Researcher: The target is a general secretion pathway GspH domain-containing protein: MGGMQLRSSGKEIANQLRMVRAQAIARGEAQRFVIEPQQHRWQGADGKAGDVSARLQLAFEGAAQLATAPGQGVIEFHPDGGSSGGRIRLQQGSAEWRIDVGWLTGEIRSGPWRGEP

The starting antibody Fv, numbered sequentially along each chain, is: VH: EVQLVESGGGLVQPGGSLRLSCVASGLTFNNKIMSWVRQAPGKGLEWVSAIDIGTGFTYYSDSVKGRFTISRDSSMNTLYLQMDSLRVEDTAVYFCARSTKYISINSGYPALVFQYWGQGTLVTVSS VL: QSVVTQPPSVSAAPGQKVTISCSGGSFNIGRSGVSWYQQLPGTAPKLLIYDYSKRPSGIPDRFSGSKSGTSATLDITGLQTGDEADYYCGTNVDVSQPYVFGGGTKLTVL

Backbone model:
């Protein structure tokens, strides 16, 4: 049961990142995904917001230059599909799901962590 | 202090292969972009390839796509460039360079900023 | 030819000022930060300027950079014989062609 929440939350966040990226391309202007790990929440395209189960540990690694509040994670996408990048980690016990957004290209990679760097 | 030392250059025939190494010393490789930049004799600088050390995302110039492979070892202190199907025009000094993941304050766009460079290693492709 | 262009050479006397241009377009120099590199004969490049006008620690303020539209410039004042080198600009282009250098400018100090 815990693994299902980890996977479904990871896939939801990855899909939201893809939607924000698509909107940046379609609108020709920068768009942001925002995550607040300590509050277990995120904000995606058009102000859409969502929660992450309090049972999951949530962390963000990325450009501190974009944050407007302490502990806030920001991933910005640009009209050419590029991005400021970042990493979102979801953990439950020893299991981890990682979402990587490529700095520069905006490529989104999502999946279970397998102990590799 | 960061130091970058390249090795593995030499003489090879067209169609051959070489593997370049770049050993970094310093406190962290985390959150860095590592690149290969080359300079043919008497010519300018040409960016060749980059890797995001943390994520493993790779980037290539069109001139080397499909022939060159950038990689890193598991310790995150050694950068490689596997060069296959070498051509005479690949003759150059190959530099290892390190960039932070910089975001331009004017535009919000990511920018490669090569602050640290190695001394280079010479690759000569000649029959 | 490079996506961004530089004059092949410039020259000036010691103590004088020189300006080196880097010309491109809206989707590279016009929106992506520009860095400038000095390459002394037989050495690796050295970063002088990044993000159009920022100087890393250790670079004297007689080196300065600026942007106007789709062009960037490097100004060197108080020229010294030790400034004789090749100078390159570099910038990000797009997700399919991430980075490009200009063709380089040879500075001669007469």

Modeller: All structures and outcomes here are computed predictions, not measurements.

Researcher: In the CDR3 loops, heavy-chain T100 grazes target W103 and light-chain P98 rests against target L104. Is binding preserved with T100->V and P98->T?

Modeller: No, predicted binding falls sharply, so the start remains our reference, the best design so far. V100 still grazes target W103, but T98 has no stable contact. Losing proline's packing and rigidity may contribute.

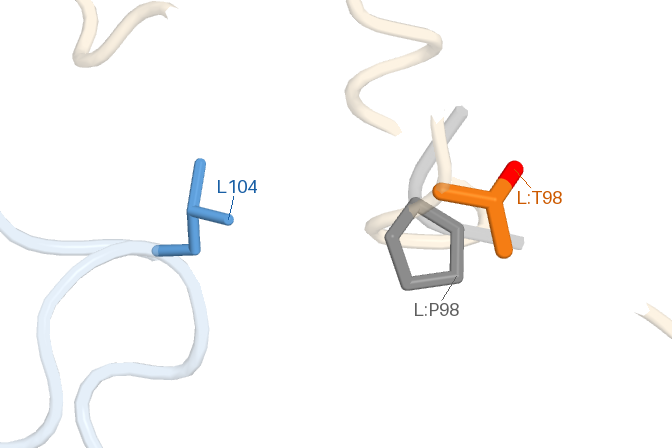
Light-chain P98->T beside target L104, with the old side chain gray, the new one orange and target residues blue. The close-ups each come from a single predicted structure, whose polar contacts are dashed; some don't hold up in repeat predictions, and the text doesn't count them.

Researcher: In CDR-H3, heavy-chain I103 contacts target A63, Q65 and S84, with a backbone hydrogen bond to Q65. Heavy-chain P110 meets target S83, W103 and L104. Would I103->T with P110->F hurt the binder's grip?

Modeller: Yes, it is predicted to weaken binding greatly. No reliable pose emerges, so contacts cannot explain why.

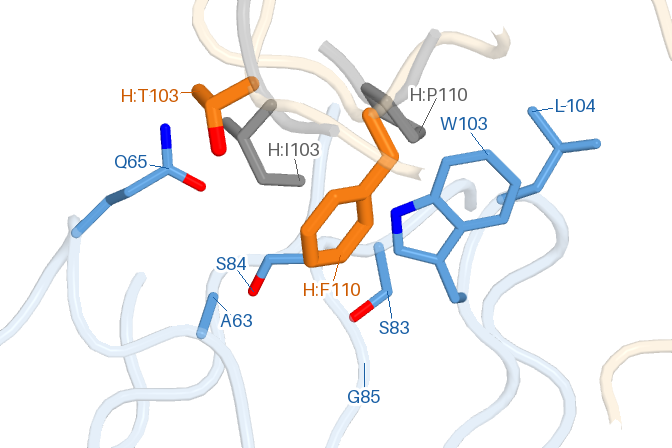
Heavy-chain P110->F and I103->T, overlaid on the earlier pose, with target A63, Q65, S83, S84, W103 and L104.

Researcher: Heavy-chain G54 in CDR-H2 makes a backbone hydrogen bond to target R87. Tighter or looser binding after G54->L?

Modeller: Tighter, by prediction, and this candidate becomes the reference. Leucine keeps that bond and lies against target E61 and R87, probably covering the nonpolar stretches of their side chains, which glycine cannot do.

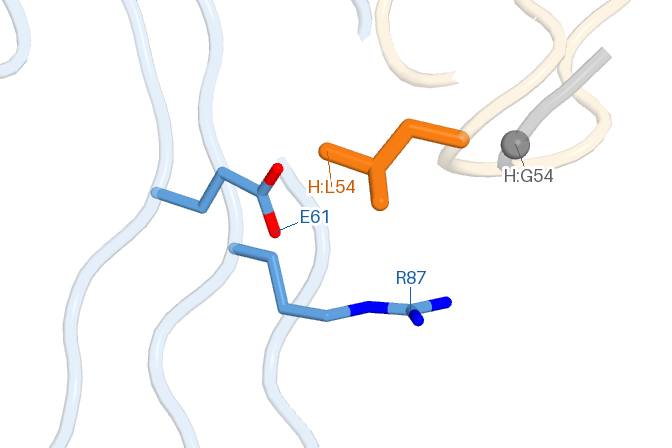
Heavy-chain G54->L with target E61 and R87.

Researcher: Light-chain Q97 in CDR-L3 has no lasting target contact. How does Q97->N look for binding?

Modeller: Unremarkable, with predicted binding about unchanged, so Q97 stays. The shorter amide does not engage the target either.

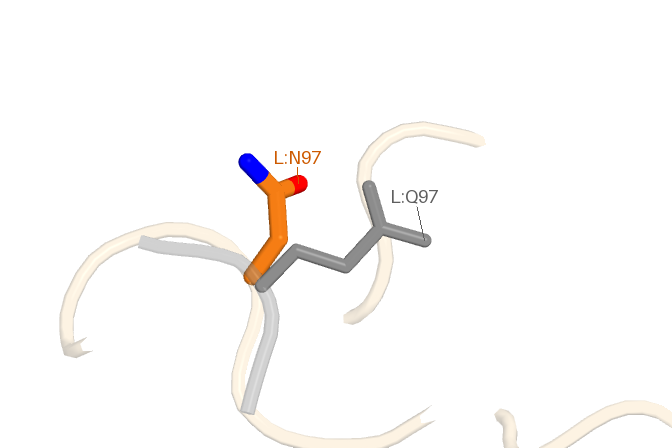
Light-chain Q97->N, with no target residue close enough to draw.

Researcher: Heavy-chain I103 touches target A63, Q65 and S84, while S107 in the same loop has no regular target partner. Does I103->T with S107->T compromise binding relative to the reference?

Modeller: Yes, severely, in the prediction. The candidate has no dependable pose, and neither mutation can be singled out.

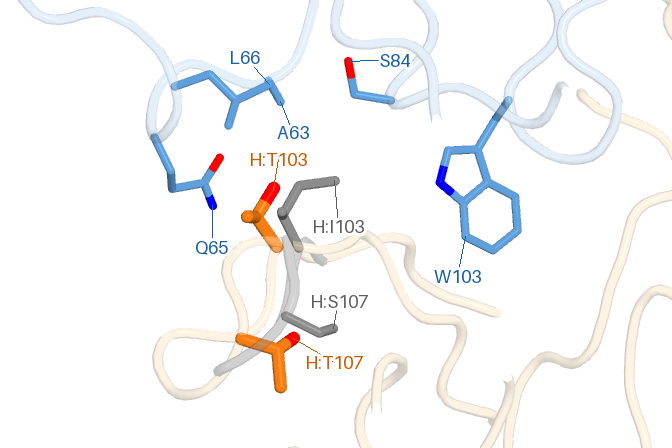
Heavy-chain I103->T and S107->T with target A63, Q65, L66, S84 and W103.

Researcher: Heavy-chain I105, unlike nearby I103 at target Q65, makes no consistent contact. Is binding preserved with heavy-chain I103->T and I105->P?

Modeller: No, modelled binding is much reduced. T103 touches target L66 in place of isoleucine's partners, the backbone bond disappears, and heavy-chain Y102 leaves target Q65. Together the mutations may reshape the loop.

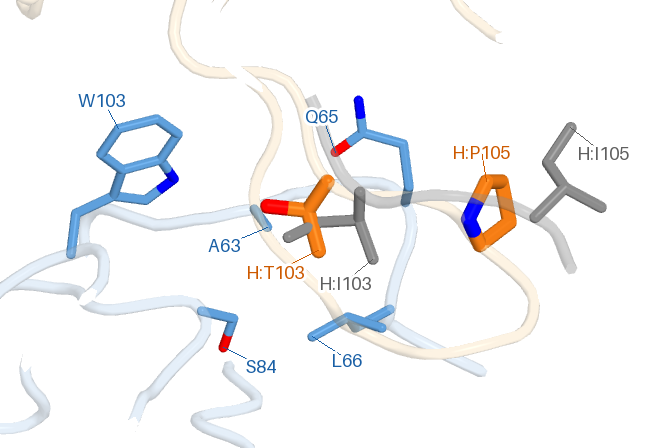
Heavy-chain I103->T and I105->P with target A63, Q65, L66, S84 and W103.

Researcher: Light-chain N92 in CDR-L3 only brushes target L104. Would N92->V, together with heavy-chain I103->T at the target Q65 contact, hurt the grip?

Modeller: No, it is predicted to improve it, and both mutations join the reference. Light-chain V92 nestles against target W103 and L104, plausibly suiting those hydrophobic residues better than an amide. Heavy-chain T103 keeps the backbone bond to target Q65, adds a side-chain hydrogen bond there and touches target L66. Heavy-chain Y59 gains packing against target W103, and heavy-chain Y109 meets and hydrogen-bonds to target D80, though heavy-chain Y102 leaves target Q65. Earlier T103 candidates fare badly, so context seems to matter, but neither mutation is isolated.

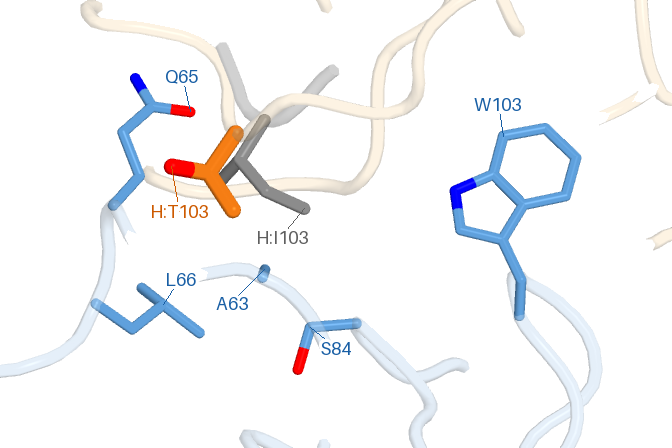
Heavy-chain I103->T with target A63, Q65, L66, S84 and W103.

Researcher: Light-chain R31 in CDR-L1 forms a salt bridge with target D80. Tighter or looser after R31->Y?

Modeller: Far looser, as modelled. Tyrosine finds no stable contact, and light-chain V95 loses target T105. The likely cause is removing the positive charge that complements the aspartate.

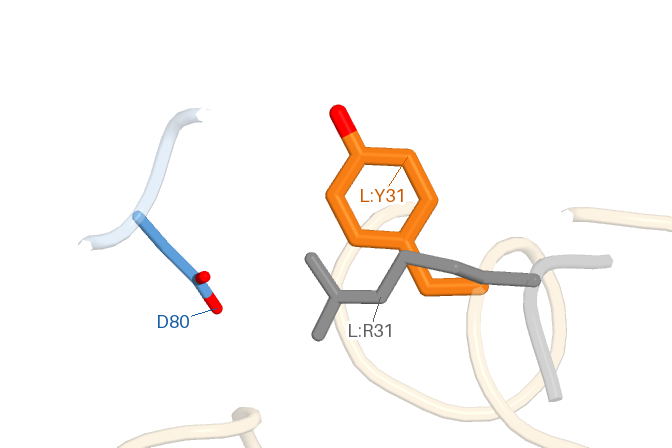
Light-chain R31->Y with target D80.

Researcher: Light-chain Q97 still lacks a firm target contact. How does Q97->N look in this reference?

Modeller: Unremarkable again, with computed binding about level, so it is not kept. Asparagine also finds no partner, suggesting this side chain contributes little.

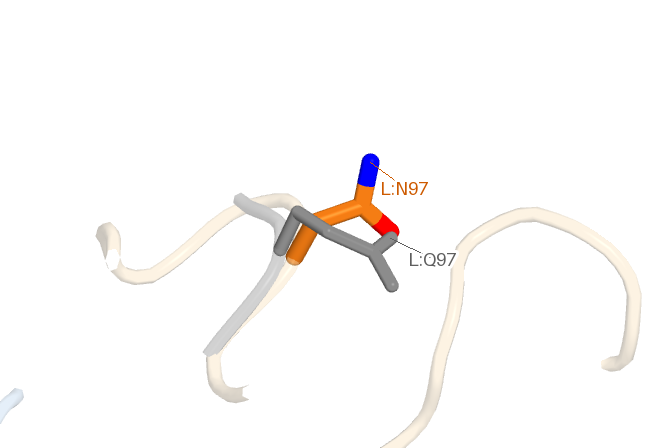
Light-chain Q97->N, with no target residue within drawing range.

Researcher: Heavy-chain L54 lies against target E61, G86 and R87. Heavy-chain Y109 contacts target H78, D80 and L104, hydrogen-bonding to D80. Does L54->I with Y109->K compromise binding?

Modeller: Yes, the predicted loss is large. I54 retains target E61 and R87 but not G86, while K109 retains only target H78. Heavy-chain G108 loses its backbone bond to target H78, and heavy-chain P110 leaves target S83 and L104. The tyrosine ring may brace CDR-H3, although either mutation could contribute.

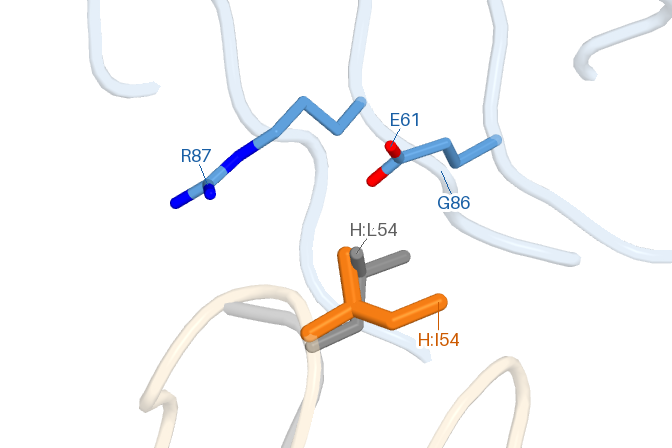
Heavy-chain L54->I with target E61, G86 and R87.

Researcher: Heavy-chain T55 in CDR-H2 touches target D100, and light-chain P98 touches target L104. Is binding preserved with T55->Y and P98->Y?

Modeller: No, it is expected to drop steeply. The binder sits differently, with Y55 against target H78 and Y98 just skimming target W103. One or both rings may be too bulky for the previous arrangement.

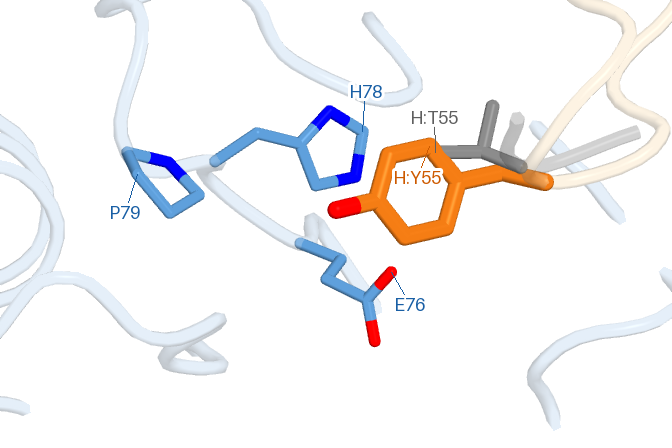
Heavy-chain T55->Y with target E76, H78 and P79, the old binder overlaid on the new pose.

Researcher: Neither heavy-chain N30 in CDR-H1 nor heavy-chain I105 steadily touches the target. Would N30->S with I105->P hurt the grip?

Modeller: No, predicted binding holds steady, and the reference stands. S30 merely grazes target E61 and P105 stays unengaged, so both seem peripheral here.

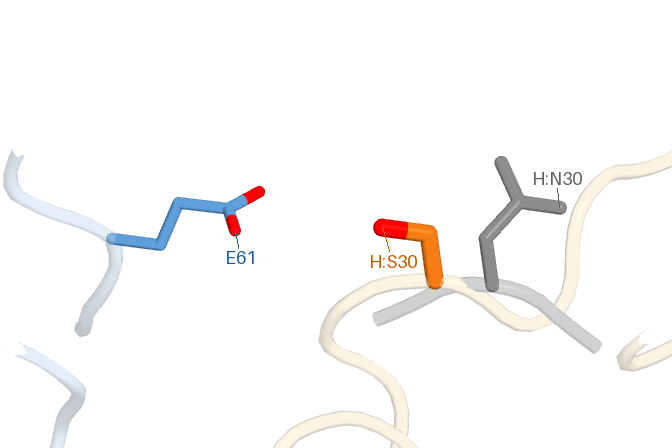
Heavy-chain N30->S with target E61.

Researcher: Heavy-chain Y109 meets target H78, D80 and L104, while heavy-chain A111 brushes target W103. Tighter or looser after Y109->R and A111->S?

Modeller: Looser, by prediction. R109 keeps target H78 and forms a salt bridge with target D80, but loses target L104. S111 still brushes target W103. A charge pair may not replace the ring's packing, though serine could share the blame.

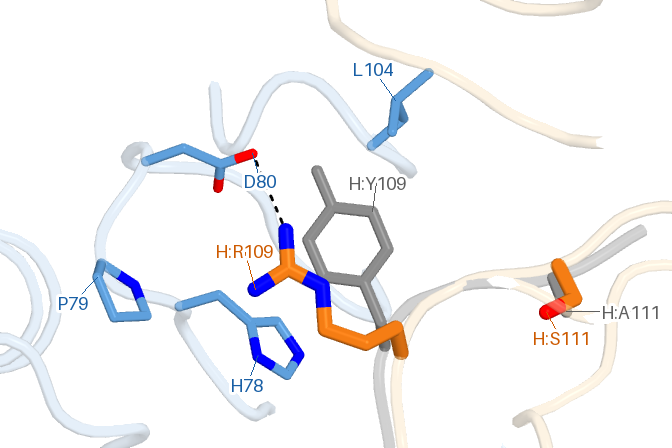
Heavy-chain Y109->R and A111->S with target H78, P79, D80 and L104.

Researcher: How does heavy-chain I105->P look alone, given that the isoleucine has no persistent target contact?

Modeller: Unremarkable, with modelled binding essentially unchanged, so I105 stays. Proline makes no stable contact, although heavy-chain Y102 regains target Q65. The loop apparently tolerates proline in this reference.

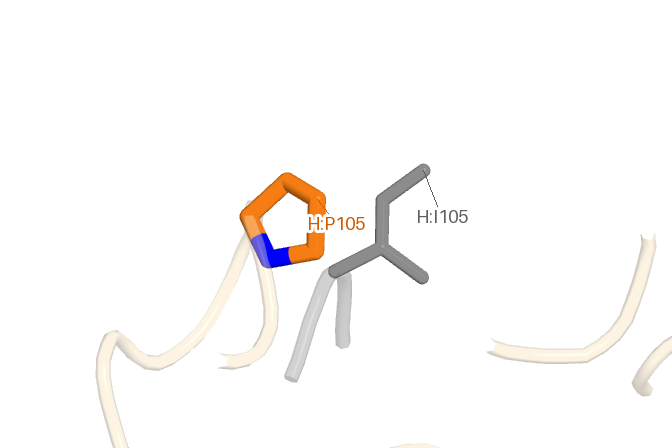
Heavy-chain I105->P, with no target residue near enough to show.

Researcher: Heavy-chain L54 covers target E61, G86 and R87, and light-chain R31 pairs with target D80. Does L54->N with R31->H compromise binding?

Modeller: Yes, predicted binding suffers greatly. There is no trustworthy pose to interpret, but chemically the candidate gives up a hydrophobic side chain and a dependable positive charge.

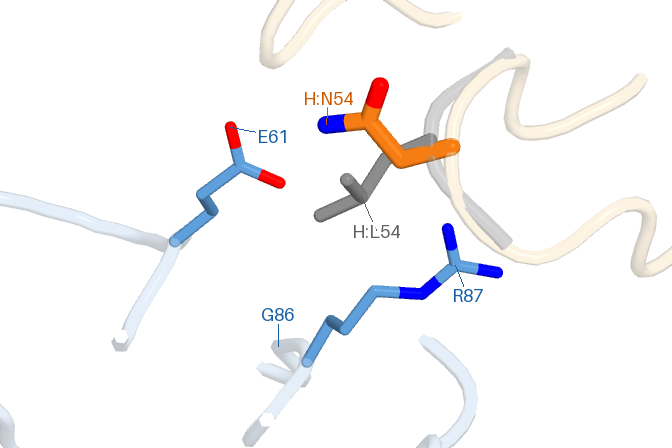
Heavy-chain L54->N, overlaid on the earlier pose, with target E61, G86 and R87.

Researcher: Heavy-chain T55 sits against target D100, and heavy-chain L112 in CDR-H3 against target W103. Is binding preserved with T55->I and L112->F?

Modeller: No, computed binding is far weaker. I55 touches target R87 and D100, and F112 still meets target W103, but heavy-chain F57 loses target D100. Crowding is possible, though the contacts hardly explain so large a drop.

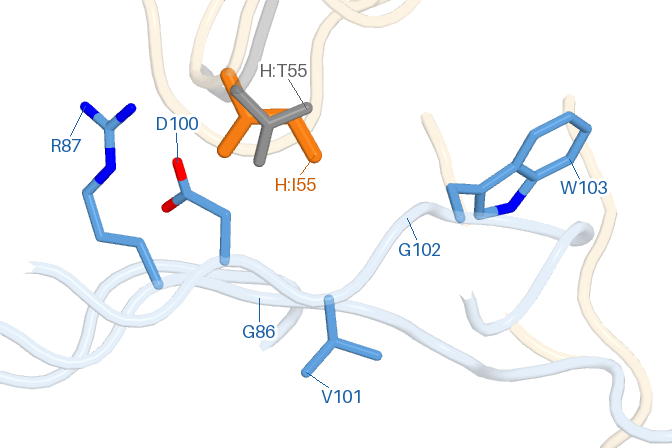
Heavy-chain T55->I with target G86, R87, D100, V101, G102 and W103.

Researcher: Light-chain V93 in CDR-L3 has no stable target partner. Would V93->N hurt the grip?

Modeller: No, binding is expected to hold steady, and V93 stays. Asparagine is likewise unengaged. Light-chain V95 loses target L104, apparently at little cost.

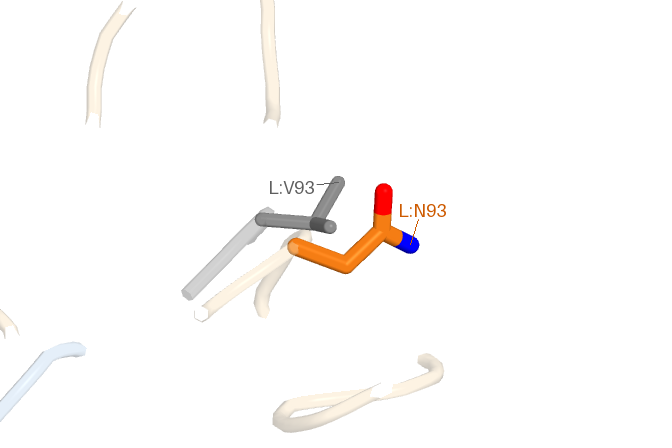
Light-chain V93->N, with no target residue close enough to appear.

Researcher: Which design is best overall?

Modeller: The one carrying heavy-chain G54->L and I103->T with light-chain N92->V. It has a confidently modelled interface and far better predicted binding than the start: VH: EVQLVESGGGLVQPGGSLRLSCVASGLTFNNKIMSWVRQAPGKGLEWVSAIDILTGFTYYSDSVKGRFTISRDSSMNTLYLQMDSLRVEDTAVYFCARSTKYTSINSGYPALVFQYWGQGTLVTVSS VL: QSVVTQPPSVSAAPGQKVTISCSGGSFNIGRSGVSWYQQLPGTAPKLLIYDYSKRPSGIPDRFSGSKSGTSATLDITGLQTGDEADYYCGTVVDVSQPYVFGGGTKLTVL

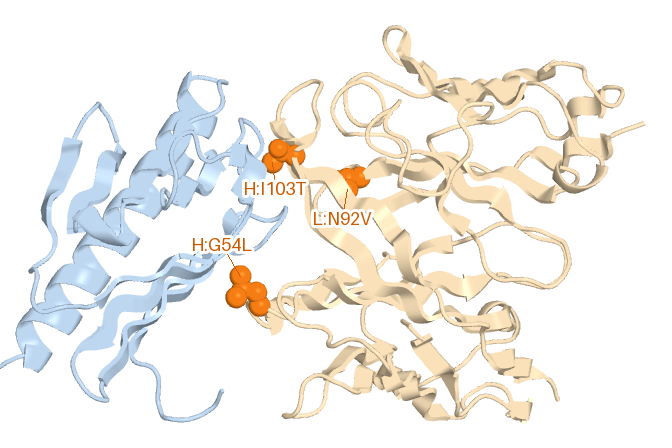
The final complex, with the target pale blue, the binder pale orange and side chains differing from the start as orange spheres.

Researcher: What does this target want from a binder?

Modeller: The predictions favor close, mostly hydrophobic packing around target W103 and L104. Heavy-chain I33, Y59, K101, P110 and L112 supply it, along with light-chain V92, V95 and P98. Along the target's strands, they favor leucine at heavy-chain 54 against target E61 and R87, with compact heavy-chain T55 and aromatic F57 by target D100.

The favored polar partners are a positive light-chain R31 and an aromatic, hydrogen-bonding heavy-chain Y109 at target D80. A small hydroxyl-bearing side chain at heavy-chain 103 suits target Q65, but is favored here only alongside light-chain V92.

The predictions argue against removing light-chain R31's charge. Less certainly, because the mutations come in pairs, they disfavor extra bulk at heavy-chain 55, 110 and 112, basic residues at heavy-chain 109, and replacing light-chain P98. The mutations tried at peripheral heavy-chain 30 and 105 and light-chain 93 and 97 bring no predicted gain.